# Substitutions in a nanobody against a DUF2764 domain-containing protein

The starting design is a 113-residue nanobody that sets its three CDR loops and two framework residues against a mostly helical surface of its target, a DUF2764 domain-containing protein. All structures and binding effects here are computed predictions, not measurements.

Target sequence: MDKYYFLVAELPTLFFDREPEVTIEYFLSETEKWMSSRDFQILSQVDINNYLTKPQNPRVLRDFQQFESALRTDLARFREAQKQKTDYKPASIPQSLIKEGNPLEIEIKLLELRWKLLDEMQREHHFDLAYLILYYLKLQILQRYMSFSKEKGMEKFQKLYEVIYESGDRKDNGN

Starting nanobody: DVQLQASGGGSVQAGGSLRLSCVASQNDAVIQMDGWYRQVPGSQRERVALITPANIHYAGSVEGRFTISRDNAKNSIYLQMNNLKPEDSAVYYCRALGDNPYWGQGTQVTVSS

Modelled complex:
């Protein structure tokens, strides 16, 4: 049932590689204002790091937690195999995501993997509690990303700046 | 029926500290204490601090001076209030969420110049 049409309509679209236009503080304040006490309690309990507790509801949160649990199991087994100098092929993720890069780069790739799953799940929800839960999980991903990426945010700006100046005559792609 | 007991209020001089405590009468899996609010007579209740599993948030007027914390084993939340100012004088309420919001009785904080 689509209970939260006005609330959802006022929320900006989120993008993985950009600082969100809304803070978690603003999001929680607005959701508290418009949601029932029970639904806000459910939303406020959502924590991206909680993958061991089975929530009573809703299905989208349980599905995400199952994904997260499988992901962490694969990472633990991959890490153990590296220690034992044996081969382990991850069941839930491409090995290329965790094989190359420093630990920060790998963590960012894993955040993007979670983002893509949440984004896919969110397309099947519109103006309901599930949409808001997925939105909050995305905000928590961005909060984590921004905490890693203050220096990397400046690097992305510098890269964008360089692309703009180096592509001053950008007729090479036909557009 | 959930009962919330807030305590720790009192009178202090400006610059002083107080620690508020709120305890729920019984464990209930559908009830979550999530914050502290305050109210001055004639005004609406305002949020002072909110604690969720993922995040903690403070009103701008208290950030850096107040700290909310939670002890799940004791069914309690706390508010450590440092560097108190006269404008912090109010009745402080803890809140729990469920089918309806639940409020404590409140505890008076009075800060003199």
């Amino acid at each position: 049932m689509d209970k939260y049409y006005f609330l959802v309509a006022e929320l900006p679209t989120l993008f993985f590689d950009r600082e969100p236009e809304v803070t978690i503080e603003y999001f929680l304040s607005e959701t508290e204002k418009w949601m029932s006490s029970r639904d806000f309690q459910i939303l406020s309990q959502v924590d991206i790091n909680n993958y061991l507790t089975k929530p009573q509801n809703p299905r989208v949160l349980r599905d995400f937690q199952q994904f997260e649990s499988a992901l962490r199991t694969d990472l633990a087994r991959f890490r153990e195999a590296q220690k034992q100098k044996t081969d382990y092929k991850p069941a839930s993720i491409p090995q290329s995501l965790i094989k190359e890069g420093n630990p920060l780069e790998i963590e960012i790739k894993l955040l993007e993997l979670r983002w893509k799953l949440l984004d896919e799940m969110q397309r099947e929800h519109h103006f309901d509690l599930a949409y808001l839960i997925l939105y909050y999980l995305k905000l928590q991903i961005l909060q984590r990303y921004m905490s890693f990426s203050k220096e990397k945010g400046m690097e992305k700006f510098q890269k964008l700046y360089e692309v703009i100046y180096e592509s001053g005559d950008r007729k090479d792609n036909g557009n | 029926d959930v009962q919330l007991q807030a305590s720790g209020g009192g009178s202090v001089q400006a610059g002083g500290s107080l620690r508020l405590s709120c305890v729920a009468s019984q464990n209930d899996a559908v009830i979550q204490m999530d914050g502290w609010y305050r109210q001055v007579p004639g005004s609406q209740r305002e949020r002072v601090a909110l604690i969720t599993p993922a995040n903690i948030h403070y009103a701008g007027s208290v950030e850096g001076r107040f700290t909310i914390s939670r002890d799940n084993a004791k069914n309690s939340i706390y508010l450590q209030m440092n560097n108190l100012k006269p404008e912090d004088s109010a009745v402080y309420y803890c809140r729990a969420l469920g089918d309806n919001p639940y409020w404590g009785q409140g505890t008076q904080v009075t800060v003199s110049s």

Numbering is sequential along each chain, without an antibody scheme. In CDR1, Val30 and Gln32 meet target Gln41, and Gln32 also reaches Gln45. CDR2 spans target Ile24, Glu25, Leu28, Ser44, Gln45, Asp47 and Tyr136, while CDR3 lies along Ser37, Arg38, Phe40 and Gln41. Target Glu32 takes a hydrogen bond from binder Tyr37 and salt bridges from Arg47 and Arg95.

All substitutions are in the binder. Each mutant is compared with the reference, the best design up to that point.

## 1. Leu97 to Gln

Changing Leu97 to Gln is predicted to weaken binding. This CDR3 leucine rests against target Phe40 and Gln41, and the mutant has no reliable modelled pose. A polar amide is probably a poorer partner for the phenyl ring.

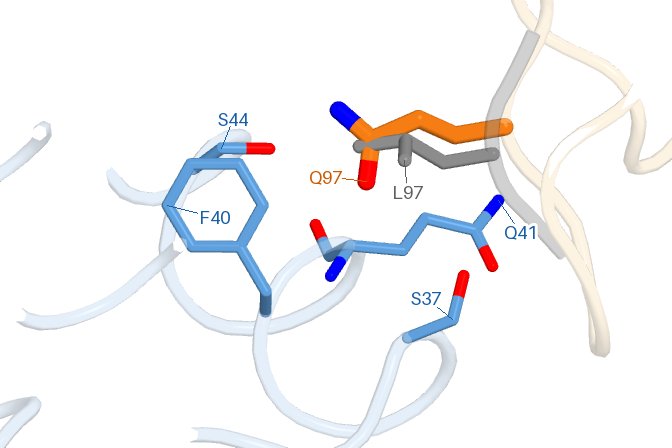
Leu97 to Gln near target Phe40 and Gln41, with the old side chain gray, the new one orange and target residues blue. The close-ups each come from a single predicted structure, whose polar contacts are dashed; the description keeps to bonds found in a majority of the models.

## 2. Ala54 to Phe

The Ala54 to Phe mutant looks, in the model, like a worse binder than the reference. Ala54 in CDR2 sits against target loop residue Asp47. The mutant cannot be placed with confidence, perhaps because the ring needs more room than the site offers.

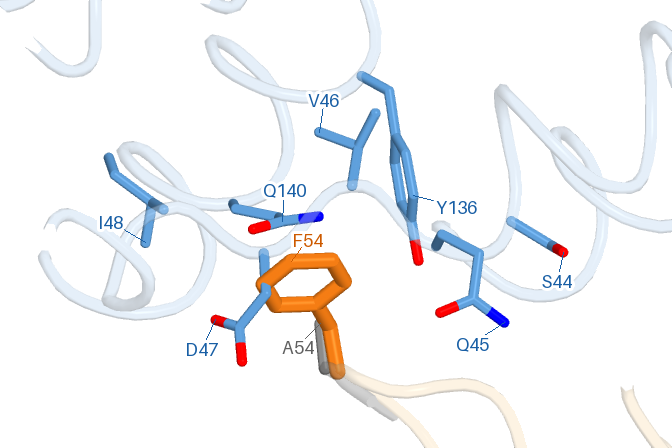
Ala54 to Phe, overlaid on the reference pose, near target Val46, Asp47 and Ile48.

## 3. Asn55 to Glu

The binder bearing Asn55 to Glu is expected to hold the target less well than the reference. Asn55 in CDR2 touches target Ile24 and hydrogen-bonds to Tyr136. The mutant's pose is uncertain, but glutamate lacks a side-chain hydrogen-bond donor and may put an unwelcome charge beside Ile24.

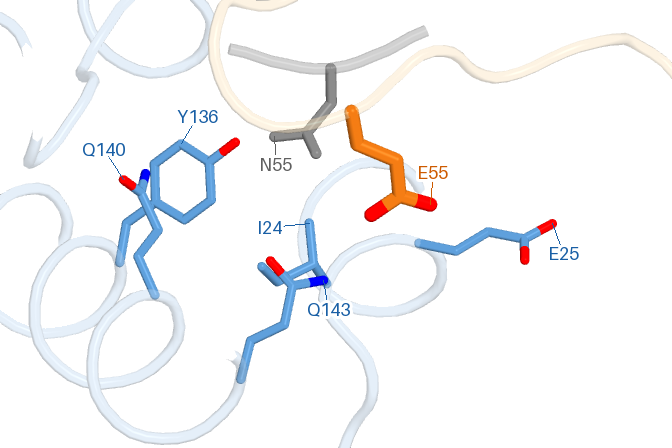
Asn55 to Glu near target Ile24, Glu25 and Tyr136.

## 4. Leu97 to Tyr

The computed effect of Leu97 to Tyr is unfavorable for binding. No dependable arrangement replaces the leucine's packing against target Phe40 and Gln41. Together with the glutamine result, this suggests a preference for a nonpolar side chain of moderate size.

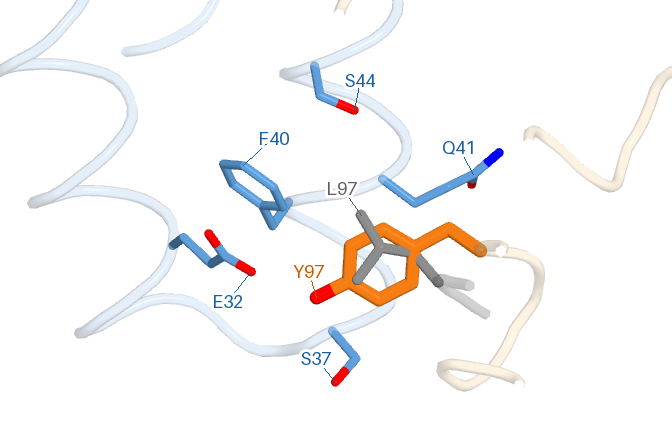
Leu97 to Tyr near target Ser37, Phe40 and Gln41.

## 5. Thr52 to Leu, His57 to Asn, Leu97 to Asn

Together, Thr52 to Leu, His57 to Asn and Leu97 to Asn weaken predicted binding. In the reference, Thr52 touches target Ser44, His57 meets Ile24 and Glu25, and Leu97 covers Phe40 and Gln41. The mutant's placement is unresolved. Losing Leu97 again is a plausible cause, but the three effects cannot be separated.

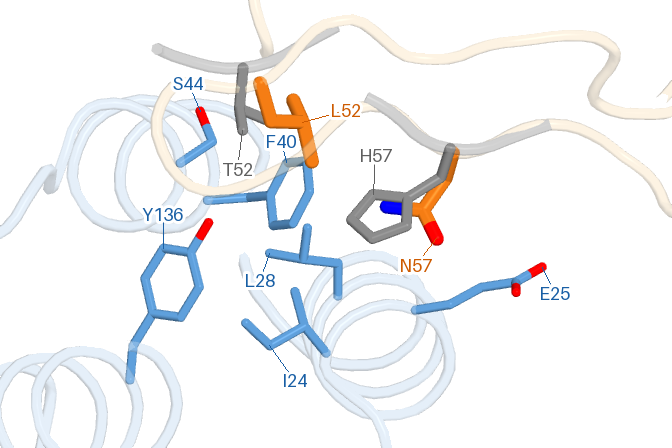
Thr52 to Leu and His57 to Asn, overlaid on the reference pose, near target Ile24, Glu25 and Ser44.

## 6. Leu50 to Trp, Ala54 to Ile, His57 to Lys

The mutant combining Leu50 to Trp, Ala54 to Ile and His57 to Lys is modelled as a worse binder than the reference. The original CDR2 residues contact target Leu28, Asp47 and the Ile24–Glu25 pair, respectively. No convincing pose emerges, and although added bulk may crowd the interface, no single substitution can be blamed.

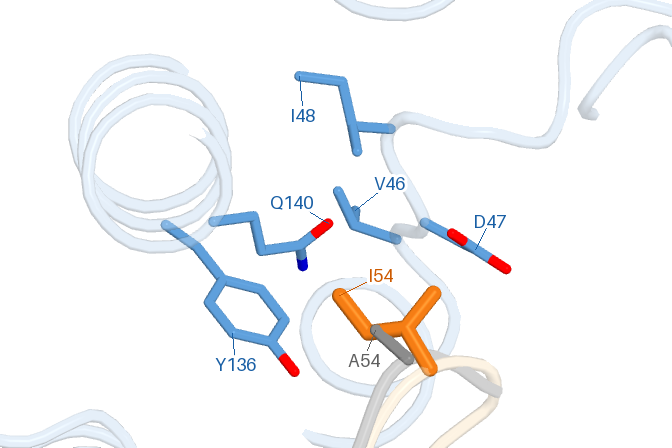
Ala54 to Ile, overlaid on the reference pose, near target Val46, Asp47 and Ile48.

## 7. Pro53 to Ala

The binder bearing Pro53 to Ala is predicted to stick to the target far better than the reference. Pro53 in CDR2 lies against target Gln45 and Asp47. Alanine keeps the Gln45 contact and adds a backbone-to-backbone hydrogen bond with Ser44. Proline has no amide hydrogen and restricts the backbone, so replacing it plausibly permits this bond.

Elsewhere, binder Arg47 gains packing and a hydrogen bond with target Ser29, and Thr52 reaches target Leu28, while Gln32 stops packing against target Gln45. This mutant becomes the reference.

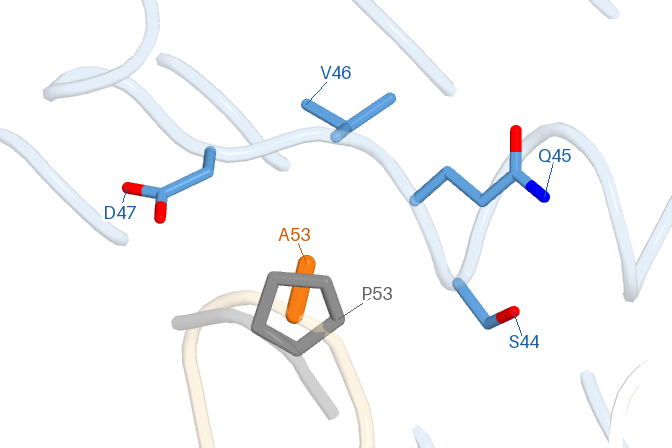
Pro53 to Ala near target Ser44, Gln45 and Asp47.

## 8. Leu50 to Trp, Gly98 to Tyr, Asp99 to Gln

The joint computed effect of Leu50 to Trp, Gly98 to Tyr and Asp99 to Gln is strongly unfavorable. In the reference, Leu50 only grazes target Leu28 and Phe40, the Gly98 backbone hydrogen-bonds to Ser37 and Arg38, and Asp99 forms a salt bridge with Arg38. The mutant lacks a trustworthy pose. Crowding, a distorted CDR3 or the lost charge could each contribute.

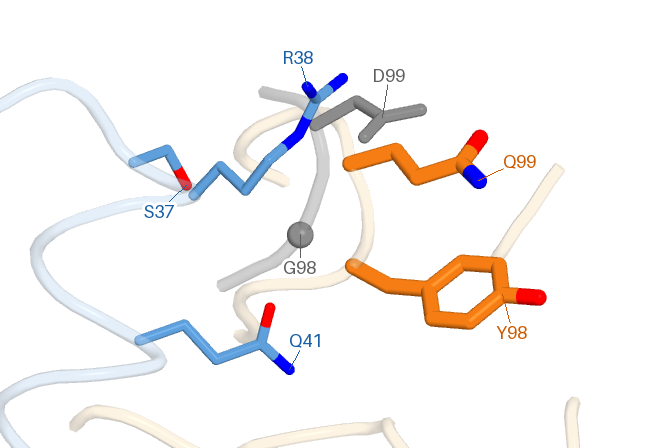
Gly98 to Tyr and Asp99 to Gln, overlaid on the reference pose, near target Ser37, Arg38 and Gln41.

## 9. Val30 to Leu

Val30 to Leu has essentially no effect on predicted binding. This CDR1 position hydrogen-bonds to target Gln41 through its backbone in both designs, which may explain the tolerance. Binder Gln32 loses its hydrogen bond to target Gln45, and the substitution is not carried forward.

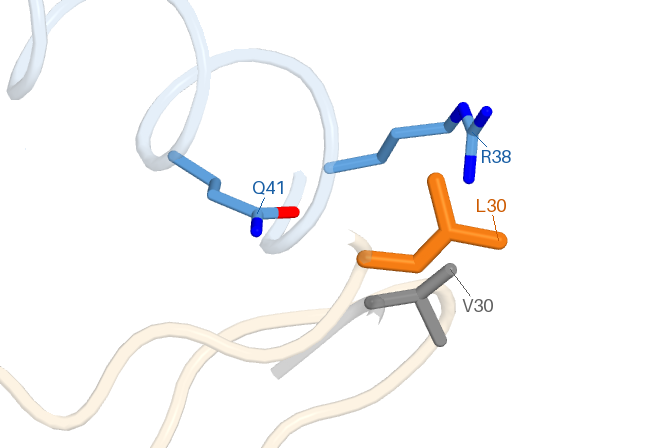
Val30 to Leu near target Arg38 and Gln41.

## 10. Asn55 to His, Asn100 to Ser, Pro101 to Ala

The mutant with Asn55 to His, Asn100 to Ser and Pro101 to Ala looks, in the model, like a better binder than the reference. Asn55 now hydrogen-bonds to target Tyr136 and Gln143 and touches Ile24. Histidine preserves these contacts and adds packing against Leu28, Tyr136 and Gln140, as suits a flat, polar ring.

In CDR3, position 100 goes from brushing target Ser37 to a backbone hydrogen bond with it, while position 101 stays marginal. Their separate contributions are unknown, and all three substitutions enter the reference.

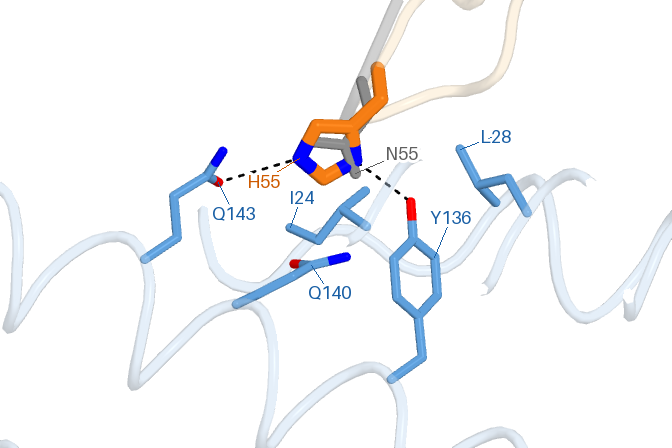
Asn55 to His among target Ile24, Leu28, Tyr136, Gln140 and Gln143.

## 11. Asp34 to Leu, Arg95 to Leu, Ser100 to Ile

The binder bearing Asp34 to Leu, Arg95 to Leu and Ser100 to Ile is expected to grip the target far less well than the reference. Asp34 in CDR1 only skims target Phe40, Arg95 packs and pairs charges with Glu32, and the Ser100 backbone bonds to Ser37. The mutant cannot be positioned reliably. Removing the salt bridge is a likely cost, though it is not tested alone.

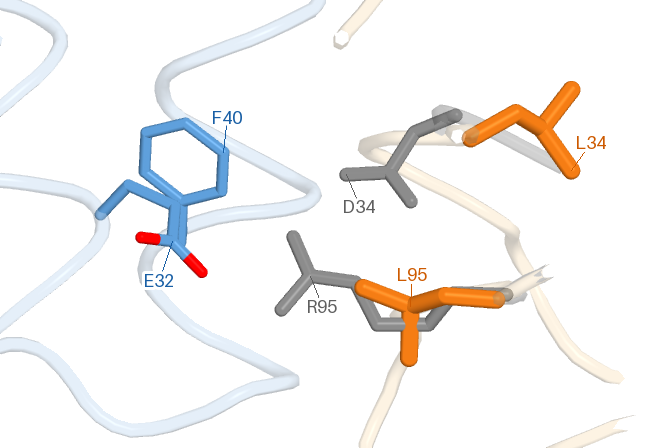
Arg95 to Leu and Asp34 to Leu, overlaid on the reference pose, near target Glu32 and Phe40.

## 12. Gly98 to Asn

The predicted effect of Gly98 to Asn is strongly unfavorable for binding. Backbone hydrogen bonds with target Ser37 and Arg38 dwindle to glancing contacts, and binder Leu97 loses its packing against Ser37. Glycine probably allows a close approach or backbone conformation that asparagine cannot match.

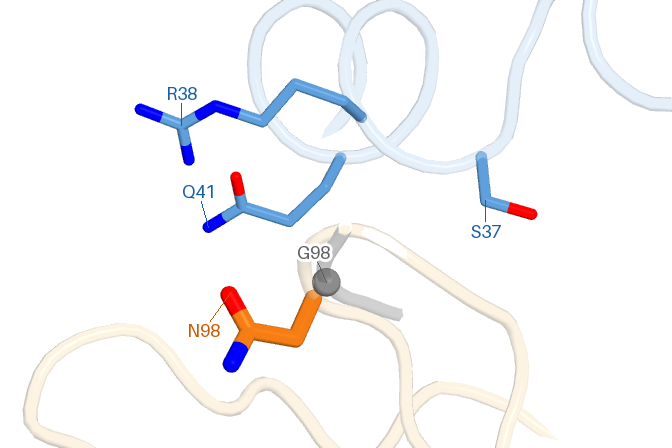
Gly98 to Asn near target Ser37, Arg38 and Gln41.

## 13. Ile56 to Thr

Ile56 to Thr improves predicted binding. Neither residue at this CDR2 position makes a lasting target contact. Binder Leu50 loses its packing against target Phe40, and Asp99 its salt bridge with target Arg38, so the contacts do not explain the gain. Thr56 is carried forward.

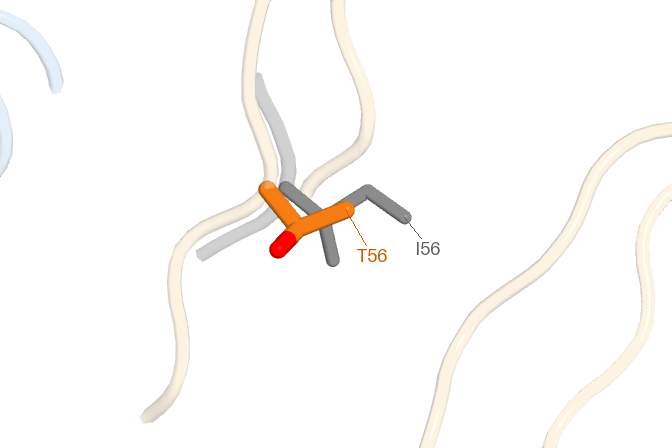
Ile56 to Thr, with no target residue close enough to draw.

## 14. Ala54 to Ile

The Ala54 to Ile mutant is modelled as a far worse binder than the reference. Isoleucine keeps the contact with target Asp47 and reaches Gln140, and binder Asp99 regains its salt bridge. However, neighboring His55 loses its hydrogen bond to target Tyr136 and its packing against Tyr136 and Gln140. The branched side chain appears to displace the histidine, and a size limit would also fit the phenylalanine result.

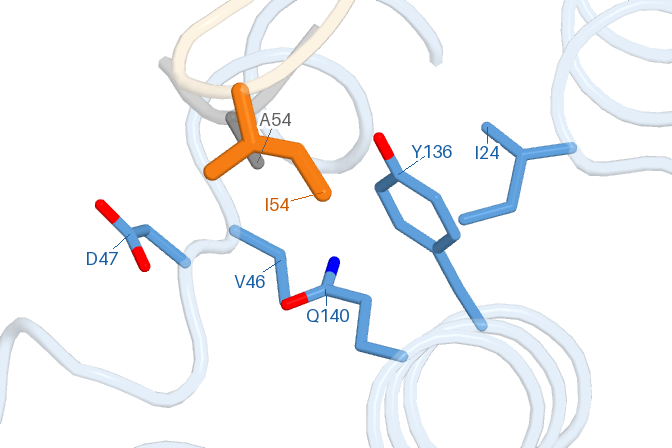
Ala54 to Ile near target Asp47, Tyr136 and Gln140.

## 15. His57 to Ile

The binder bearing His57 to Ile is predicted to stick to the target better than the reference. His57 only brushes target Glu25 and Ser29, whereas isoleucine settles against Glu25 and Leu28, probably offering a better nonpolar fit to the helix. Binder Leu50 regains target Phe40, while Arg47 loses packing against target Glu32 and Leu97 loses a backbone hydrogen bond to target Gln41. The substitution is kept.

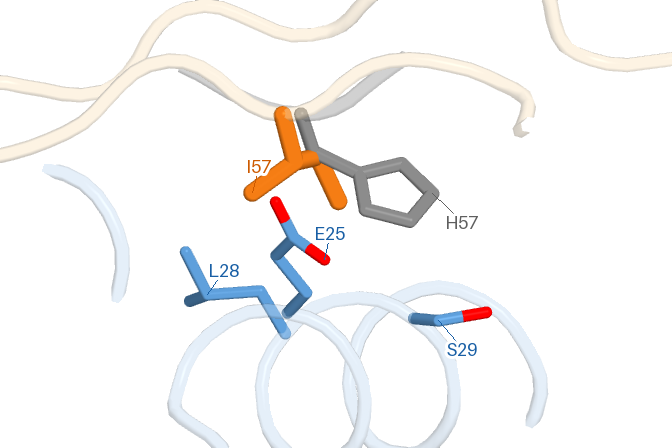
His57 to Ile near target Glu25, Leu28 and Ser29.

## The final design and what the target favors

Mutant 15 is the best design overall and is predicted to bind far better than the start, with a confidently modelled interface. It carries Pro53 to Ala, Asn55 to His, Ile56 to Thr, His57 to Ile, Asn100 to Ser and Pro101 to Ala.

Final nanobody: DVQLQASGGGSVQAGGSLRLSCVASQNDAVIQMDGWYRQVPGSQRERVALITAAHTIYAGSVEGRFTISRDNAKNSIYLQMNNLKPEDSAVYYCRALGDSAYWGQGTQVTVSS

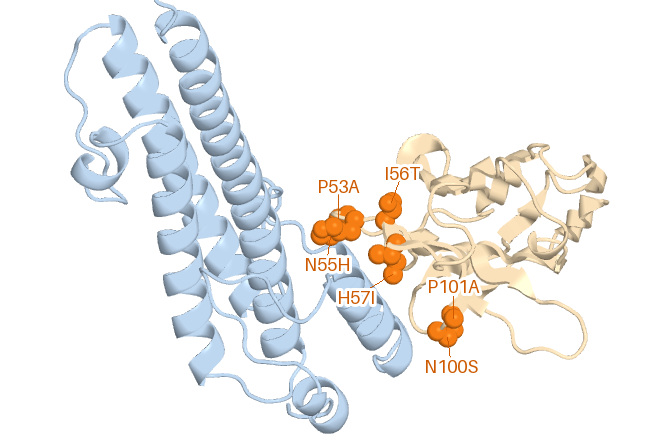
The final complex, with the target pale blue, the binder pale orange and side chains that differ from the start as orange spheres.

In CDR2, the predictions favor alanine at 53, with its backbone bonded to target Ser44, a small residue at 54, and an aliphatic side chain at 57 against target Leu28. His55 supplies packing and hydrogen bonds around target Tyr136, although its benefit is seen only together with Ser100 and Ala101. Thr56 is favored without an evident contact.

Elsewhere, they favor keeping nonpolar Leu97 against target Phe40, Gly98 close to the target Arg38 backbone, and Tyr37, Arg47 and Arg95 as hydrogen-bonding and charged partners for target Glu32. Binder Glu63 lies near target Glu25, a possible repulsion that remains untested.

The predictions argue against proline at 53, bulk at 54, glutamate at 55, polar or larger aromatic residues at 97, and replacing Gly98.